# Nanobody recognition of a ribonuclease P protein

A surface that mixes oily side chains with charged ones poses two problems at once: a binder must cover the nonpolar parts, and it must replace the hydrogen bonds that buried polar groups once made with water. The site studied here, on the ribonuclease P protein component from Acetobacteraceae, was such a surface, built from helices, strands and loops.

Target sequence: MKKRPQFLHVARQGQKIVASSMIVQILPDSSQQETRVGFTVTKKVGNSVVRNRTKRRLREAFRLLAKEQEIPCADIVLVGRNSTRSRKFSRLKDDLSKALQKGHIK

Starting nanobody (VHH) sequence: QVQLVETGGGLVQAGGSLRLSCATSGFFFYLAALGWYRQAPGKERELVASITHDGSTNYADSVKGRFTISRDNAKNTISLEMNSLKPDDTAVYYCNIIGGYNRDGDNWGQGTQVTVSS

The predicted pose of the binder on its target:
């Protein structure tokens, strides 16, 4: 997910789940037959180096979770926060998993 | 790891009915679009029915009006009700997720055989 209009669409139309170390936005979308995932980090997290490292850590956490459980067709945005940058990596993956499960509970 | 277990197949006379069931695990079911596929000997696997996360359905022309797909989000299962069966419906039936993030190593169940005799 590379385009700003797609990020705004998910933010406006999707379900927003606030986890301990990230925000997860989910918009189910069966029409595209693929999962699209985007990663963004608020400017409050730090400079561009810190933000890029934080995005990379979120990207890797998503990749590892997707090896364990298939992610069905949806547009998903992971939003990095201050707590994301220092969160233990295994906990990032767990936080993401719990957030995706909460989308069902509602 | 996606797991898919198909049941409910069997031998039935033309005009008869069967109900297939698919138990699933290894993915976030409530987000998924799922489908039933079939493969006859010497033919490619084809999608015959699909259902979206919110319950919208689509059918191949060859089964429209005769087959009904449904989902049970509480049990993480999908079903295929097959009526007015024809010999041409004879195949192994499979269920699977439609699309997803990491589909390079598609994972299929063993399927369930449906045989329709005249």
């Amino acid at each position: 997910m590379k385009k700003r209009p797609q990020f705004l669409h998910v933010a406006r139309q999707g379900q927003k789940i606030v986890a301990s170390s990230m925000i997860v936005q989910i918009l189910p979308d069966s029409s595209q037959q693929e999962t699209r995932v985007g990663f963004t980090v608020t400017k409050k997290v730090g400079n561009s180096v810190v933000r890029n490292r934080t995005k990379r850590r979120l990207r890797e956490a998503f990749r590892l979770l997707a090896k364990e459980q298939e992610i069905p067709c949806a547009d998903i945005v992971l939003v990095g926060r201050n707590s994301t940058r220092s969160r233990k990596f295994s906990r990032l993956k767990d936080d993401l998993s719990k957030a995706l499960q909460k989308g069902h509970i509602k | 790891q996606v797991q898919l277990v198909e049941t409910g197949g069997g031998l039935v006379q033309a005009g008869g009915s069967l109900r297939l069931s698919c138990a699933t695990s290894g993915f976030f079911f409530y987000l998924a679009a799922l489908g039933w596929y079939r493969q006859a000997p010497g033919k490619e696997r084809e999608l015959v029915a699909s259902i979206t996360h919110d319950g919208s359905t689509n059918y191949a022309d060859s089964v429209k009006g005769r087959f009904t797909i449904s989902r049970d989000n509480a049990k993480n299962t999908i079903s295929l009700e097959m009526n007015s069966l024809k010999p041409d419906d004879t195949a192994v039936y499979y269920c699977n997720i439609i699309g997803g993030y990491n589909r390079d190593g598609d994972n299929w169940g063993q399927g369930t055989q449906v045989t329709v005799s005249s």

Residues are numbered sequentially along each chain, without an antibody numbering scheme. All structures were modelled, and every effect on binding is a prediction drawn from them rather than a measurement. Each trial made one or two swaps in the parent sequence, the best binder up to that point.

## 1. Y101S and N102D

In the binder's CDR3, Y101 packed against target T35, F62, A66 and I71, while its backbone hydrogen-bonded to T35, E70 and I71. The backbone of N102 also bonded to target E70. With Y101S and N102D, the target was predicted to find the binder a far looser partner.

No reliable pose emerged. Serine probably left the ring's nonpolar seat empty, and aspartate may have repelled E70, but the two effects could not be separated.

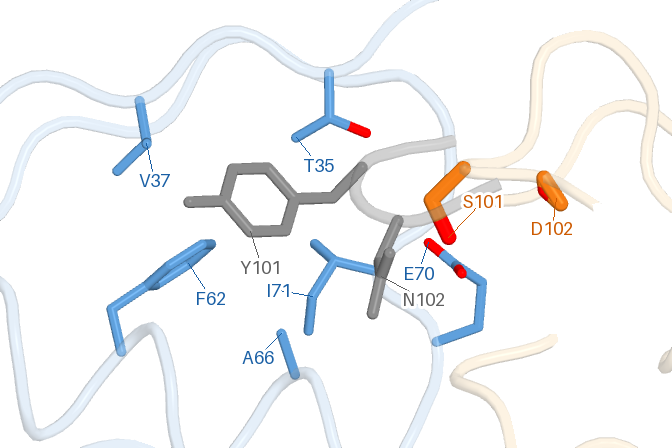
Y101S and N102D, laid onto the earlier pose near target T35, F62, A66 and E70, with old side chains gray, new ones orange and target residues blue. The close-ups each come from a single predicted structure, whose polar contacts are dashed; the text goes by what most predictions agree on, which may be fewer bonds.

## 2. Y30K and Y101V

Binder Y30, in CDR1, hydrogen-bonded to the backbone of target L100 and lay against G103 and H104. After Y30K and Y101V, the latter replacing the ring beside target F62, the modelled binder held on more loosely than the parent sequence.

Its placement was uncertain. Valine is nonpolar but may have been too short to stand in for tyrosine, and lysine removed a second aromatic surface.

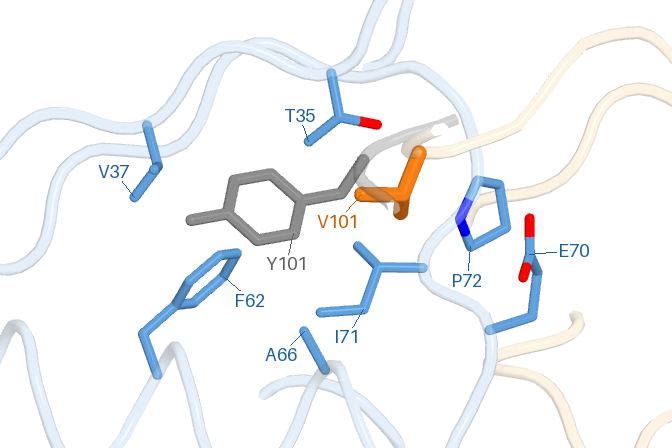
Y101V near target T35, F62, A66 and I71.

## 3. G26A and G99L

Binder G26, in CDR1, made a backbone hydrogen bond with target E70, and G99, in CDR3, grazed target Q33 and C73. The G26A/G99L variant was compared with the parent sequence, and its predicted binding was judged worse.

The model gave no dependable complex. Glycine permits backbone angles and close approaches that other residues resist, so either swap could have distorted its loop.

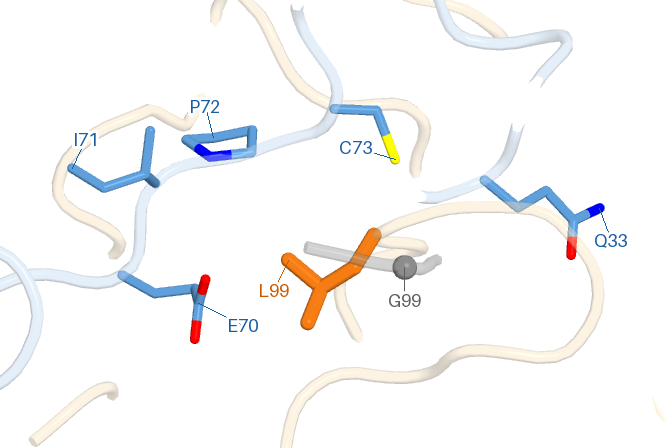
G99L, laid onto the earlier pose near target Q33, P72 and C73.

## 4. G100L and Y101L

Binder G100 lay lightly along target residues 33–35 and 70–73, just before the Y101 ring. Given G100L and Y101L, the binder was expected to be a much looser partner for the target.

No convincing pose was found. Leucine may have crowded the passage at position 100, failed to match the flat ring at 101, or both.

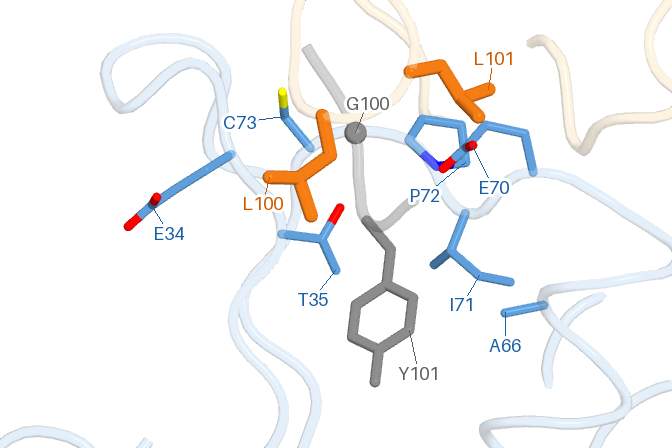
G100L and Y101L, laid onto the earlier pose near target T35, A66, I71 and P72.

## 5. F28N

Binder F28, in CDR1, packed among target Q69, I71, P72, L100 and Q101. After F28N, the computed hold on the target was far weaker than that of the parent sequence.

The complex could no longer be placed with confidence. This lone swap suggested that the phenyl ring was an anchor: a small amide would cover less nonpolar surface and would pay to shed its water.

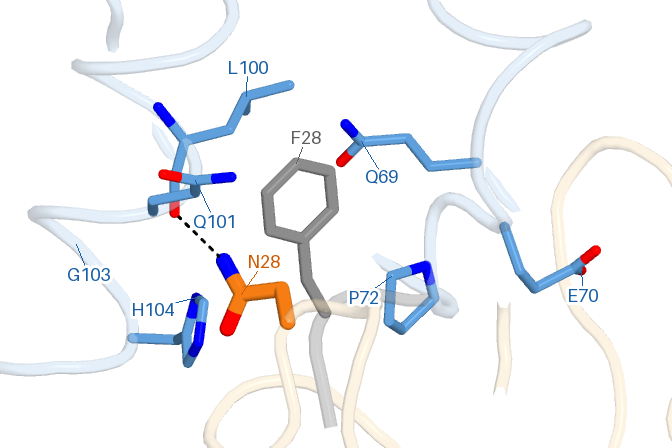
F28N near target Q69, P72, L100 and Q101.

## 6. A32T

Binder A32, in CDR1, rested on target P72. Set against the parent sequence, the A32T variant was predicted to bind far worse.

It yielded no trustworthy pose. Threonine's branch may have crowded the proline or disturbed the binder's own loop, although the single original contact did not explain so large a loss.

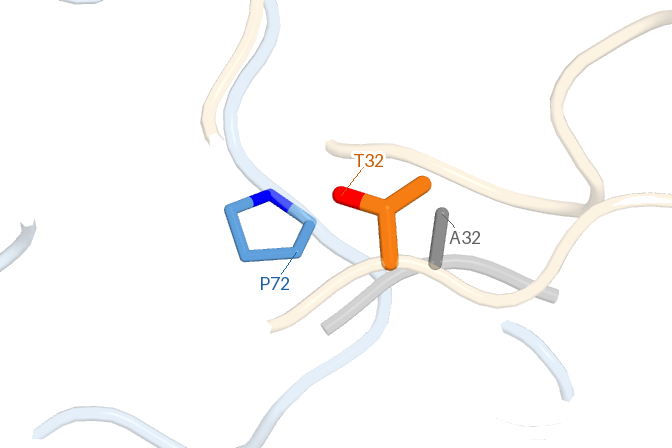
A32T beside target P72.

## 7. G26E and Y30F

Binder G26 bonded through its backbone to target E70, and the Y30 hydroxyl reached the backbone of target L100. With G26E and Y30F installed, the target was predicted to have a much looser partner.

The docking geometry was unresolved. Glutamate placed a negative charge near E70 and restricted the backbone, while phenylalanine removed a hydrogen-bonding group. Either could have contributed.

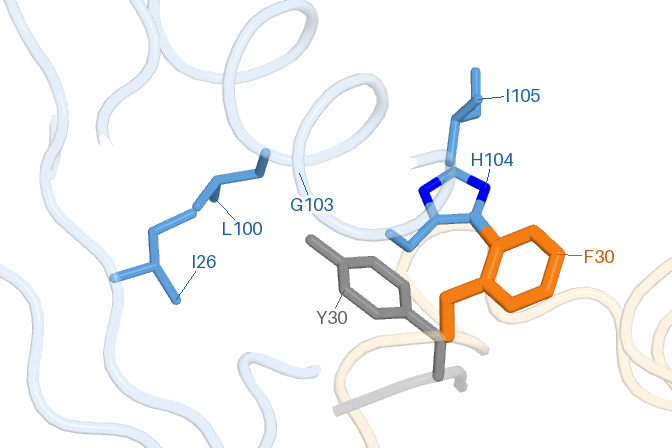
Y30F near target L100, G103 and H104.

## 8. L31F and G105R

Binder L31, in CDR1, touched target P28 and P72, whereas G105, in CDR3, had no steady contact. After L31F and G105R, the binder was predicted to hold the target more tightly, and this variant became the parent sequence.

F31 kept both prolines and also reached target I17, I26, L100 and G103. R105 formed a salt bridge with target E70 and a hydrogen bond to the A66 backbone. Binder F28 gained target L65 and S97, although the hydrogen bonds from binder Q1 and Y30 were lost, as was the A32 contact. Broader nonpolar burial and charge pairing were both plausible causes of the gain.

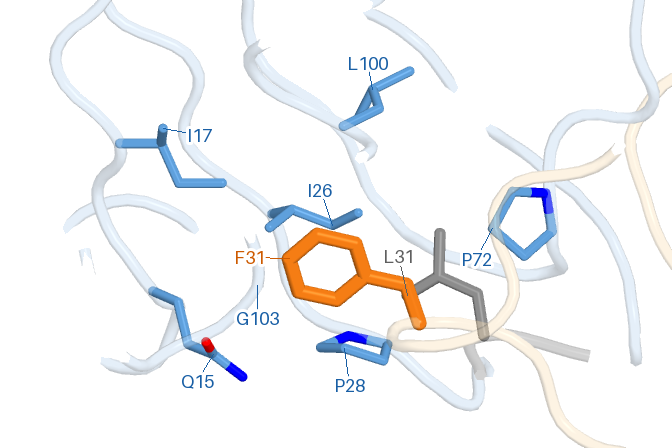
L31F among target I17, I26, P28, P72 and L100.

## 9. A33Y

Binder A33, in CDR1, only brushed target D29 and C73. The A33Y variant was weighed against the parent sequence, and its computed binding was judged better. It was carried forward.

Y33 packed against target Q33 and C73, and binder F28 added a backbone hydrogen bond with target E70. The ring apparently filled space that a methyl group had left open, with a hydroxyl suited to these partly polar surroundings.

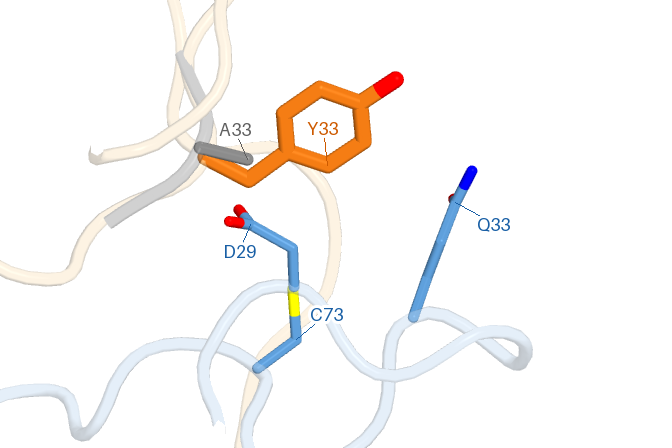
A33Y near target D29, Q33 and C73.

## 10. N102R

Binder N102 now hydrogen-bonded to the backbone of target A66, and to E70 through both side chain and backbone. With N102R, the target was expected to find the binder a looser partner than the parent sequence.

The pose shifted, leaving R102 only glancing contact with target Q33 and C73. Binder F27 and F28 lost their contacts with E70, and new backbone bonds elsewhere did not compensate. Despite its complementary charge, arginine was probably too long for this short-range hydrogen-bond network.

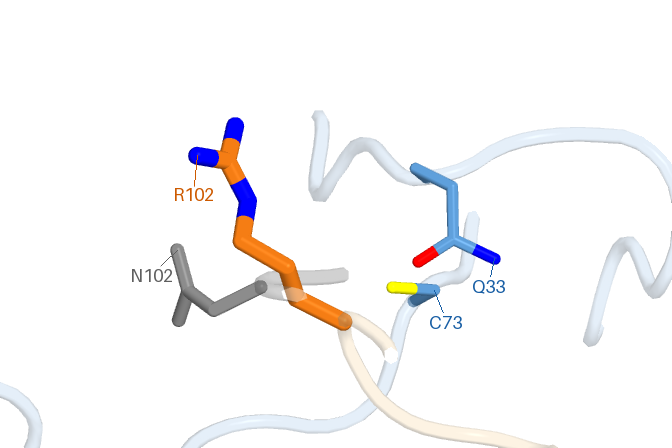
N102R near target Q33 and C73, with the old binder laid onto the new pose.

## 11. G100A

Binder G100 shared a backbone hydrogen bond with target Q33. After G100A, the modelled grip was looser than that of the parent sequence.

A100 packed against target E70 but gave up the Q33 bond, and binder Y101 lost its bond to T35, though G99 gained one with target C73. Even a methyl group seemed enough to push the loop away from the target's strand.

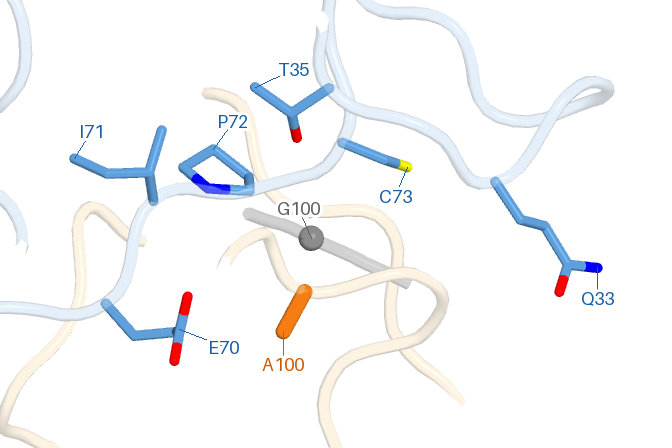
G100A near target Q33, T35 and E70.

## 12. N102T and D106G

Binder N102 bonded to target A66 and E70, while D106, also in CDR3, made no steady contact. The N102T/D106G variant was predicted to bind better, and it replaced the parent sequence.

T102 kept both bonds to E70 but not the one to A66, and G106 remained out of contact. Binder G100 gained a backbone bond with target T35, and R105 packed on E70, while R103 lost packing against target E34. A compact hydroxyl may have suited E70, or removing the aspartate may have eased loop strain or charge repulsion. Neither swap was tested alone.

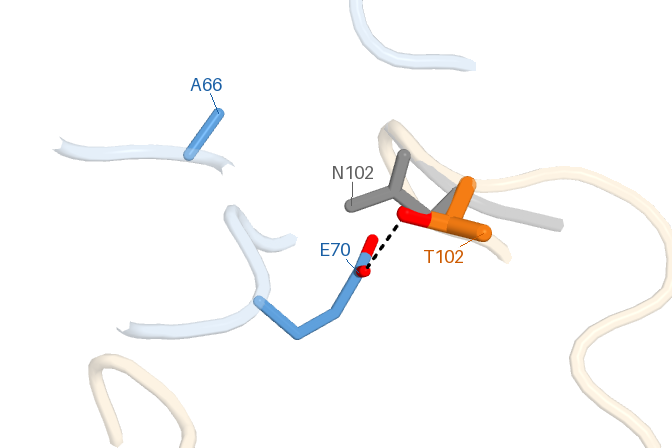
N102T beside target A66 and E70.

## 13. H53N and G99H

Binder H53, in CDR2, hydrogen-bonded to target Q15 and D29 and packed on P28, while G99 skimmed Q33 and C73. With H53N and G99H, the target was predicted to gain a far looser partner than the parent sequence.

The binder moved: N53 had no lasting contact, H99 just reached target S30, and binder F28 lost P72 and its E70 bond. Asparagine may have been unable to span histidine's partners, or the added bulk at 99 may have displaced the loop.

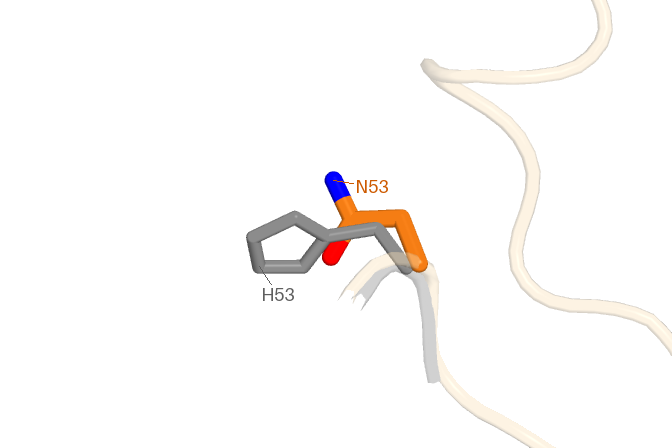
H53N, with the old binder laid onto the new pose.

## 14. Y101D and T102A

Binder Y101 still sat against target T35, F62, A66 and I71, and T102 bonded to E70. After Y101D and T102A, the binder was expected to hold on much more loosely than the parent sequence.

No credible pose remained. A carboxylate in a largely nonpolar seat near E70 was probably costly, and alanine also removed the hydroxyl that bonded to that glutamate.

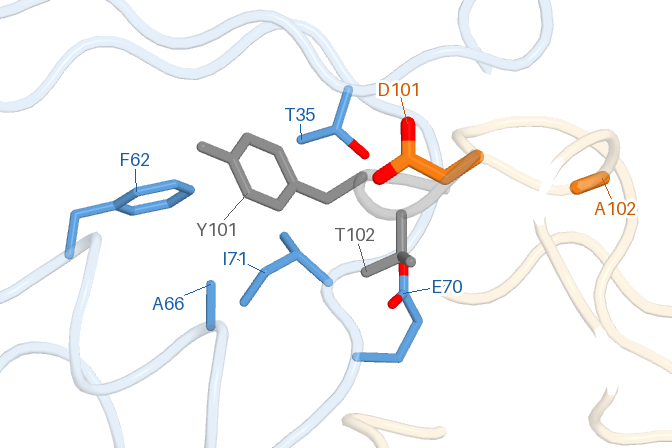
Y101D and T102A, laid onto the earlier pose near target F62, A66, E70 and I71.

## 15. Y33W and I98H

Binder Y33 packed on target Q33 and C73, and I98, in CDR3, also leaned on Q33. Compared with the parent sequence, the Y33W/I98H variant had far worse predicted binding.

In the shifted pose neither new side chain held a steady contact, and binder F31 lost target I17. Tryptophan may have been too broad for the space tyrosine filled, or histidine a poor substitute for isoleucine.

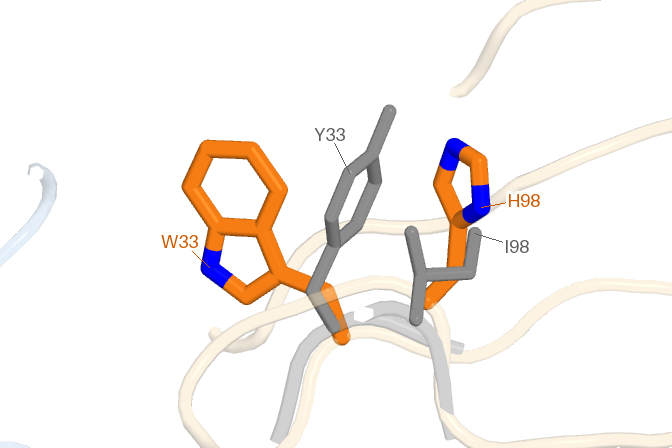
Y33W and I98H, with the old binder laid onto the new pose.

## 16. G26A and G99R

Binder G26 retained its backbone bond with target E70, and G99 its faint contact with Q33 and C73. With G26A and G99R, the computed partnership was far looser than with the parent sequence.

The model could not settle on a pose. Arginine may have lacked room, but G26A was present here as in trial 3, so position 99 could not be singled out.

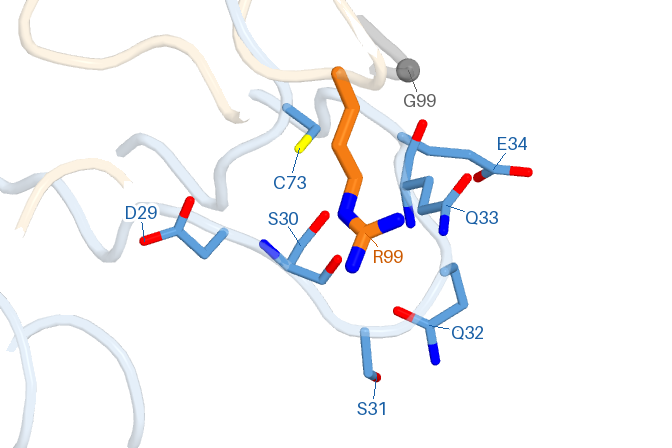
G99R, laid onto the earlier pose near target D29, Q33, E34 and C73.

## 17. F31I

Binder F31 lay against target I17, I26, P28 and L100. After F31I, the binder was predicted to hold the target more loosely than the parent sequence did.

I31 reached only P28 and P72, just as leucine originally had, and binder F28 lost its E70 bond. Hydrophobicity alone appeared insufficient: this patch seemed to need the reach of a ring, supporting a role for L31F in trial 8.

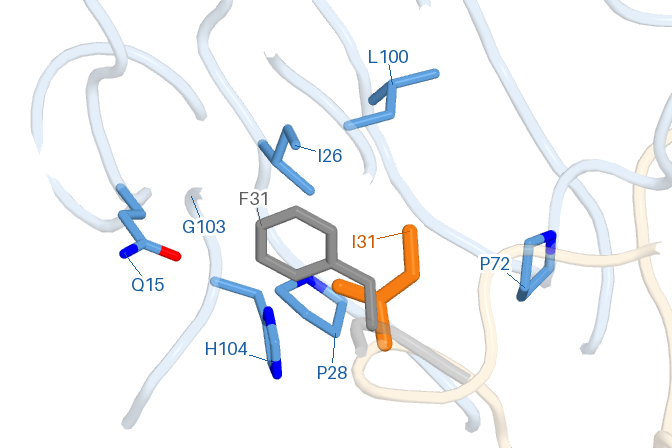
F31I near target I26, P28, P72 and L100.

## 18. G100T

The backbone of binder G100 now bonded to both target Q33 and T35. The G100T variant was assessed against the parent sequence, and its modelled binding was judged far worse.

T100 packed on target E70 and made neither bond, while binder F28 lost target P72 and binder Y33 lost target Q33. Together with the alanine and leucine variants, this suggested that a side chain here obstructed close backbone pairing.

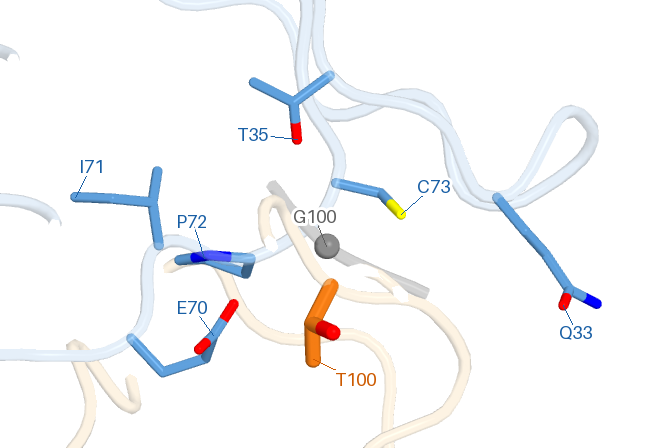
G100T near target Q33, T35, E70 and P72.

## What the target wants from a binder

The best design came from trial 12 and carried L31F, A33Y, N102T, G105R and D106G. It was predicted to bind far better than the starting nanobody, with a confidently modelled interface.

Final sequence: QVQLVETGGGLVQAGGSLRLSCATSGFFFYFAYLGWYRQAPGKERELVASITHDGSTNYADSVKGRFTISRDNAKNTISLEMNSLKPDDTAVYYCNIIGGYTRDRGNWGQGTQVTVSS

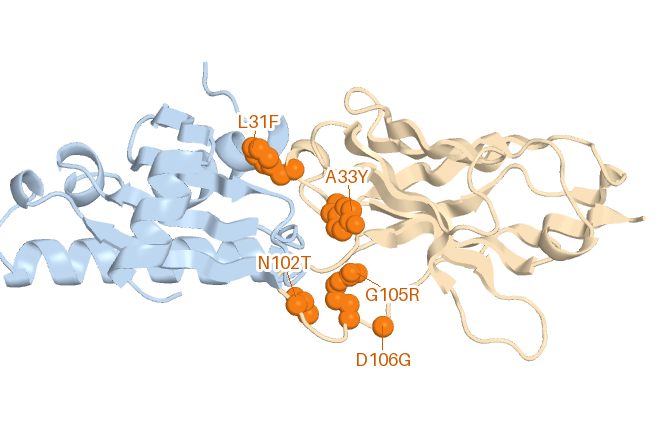
The final complex, with the target pale blue, the binder pale orange and side chains that differ from the start shown as orange spheres.

The predictions favored aromatic rings over the target's nonpolar surfaces: binder F28 against I71, P72 and L100, binder F31 across I17, I26 and P28, and binder Y33 against target Q33 and C73. Binder Y101, beside target F62 and A66, also appeared important, although it was never swapped alone.

They also favored glycine at binder position 100, where the backbone paired with target Q33 and T35, and a compact hydrogen-bond donor at 102 facing target E70. Binder R105 lay against that glutamate, R103 formed a salt bridge with target E34, and H53 linked target Q15 and D29, but their separate contributions were not established.

The models argued against smaller or polar replacements for the anchoring rings, a side chain at binder position 100, threonine at 32 and arginine at 102. Glycines 26 and 99 also looked best left in place, on the weaker evidence of paired swaps.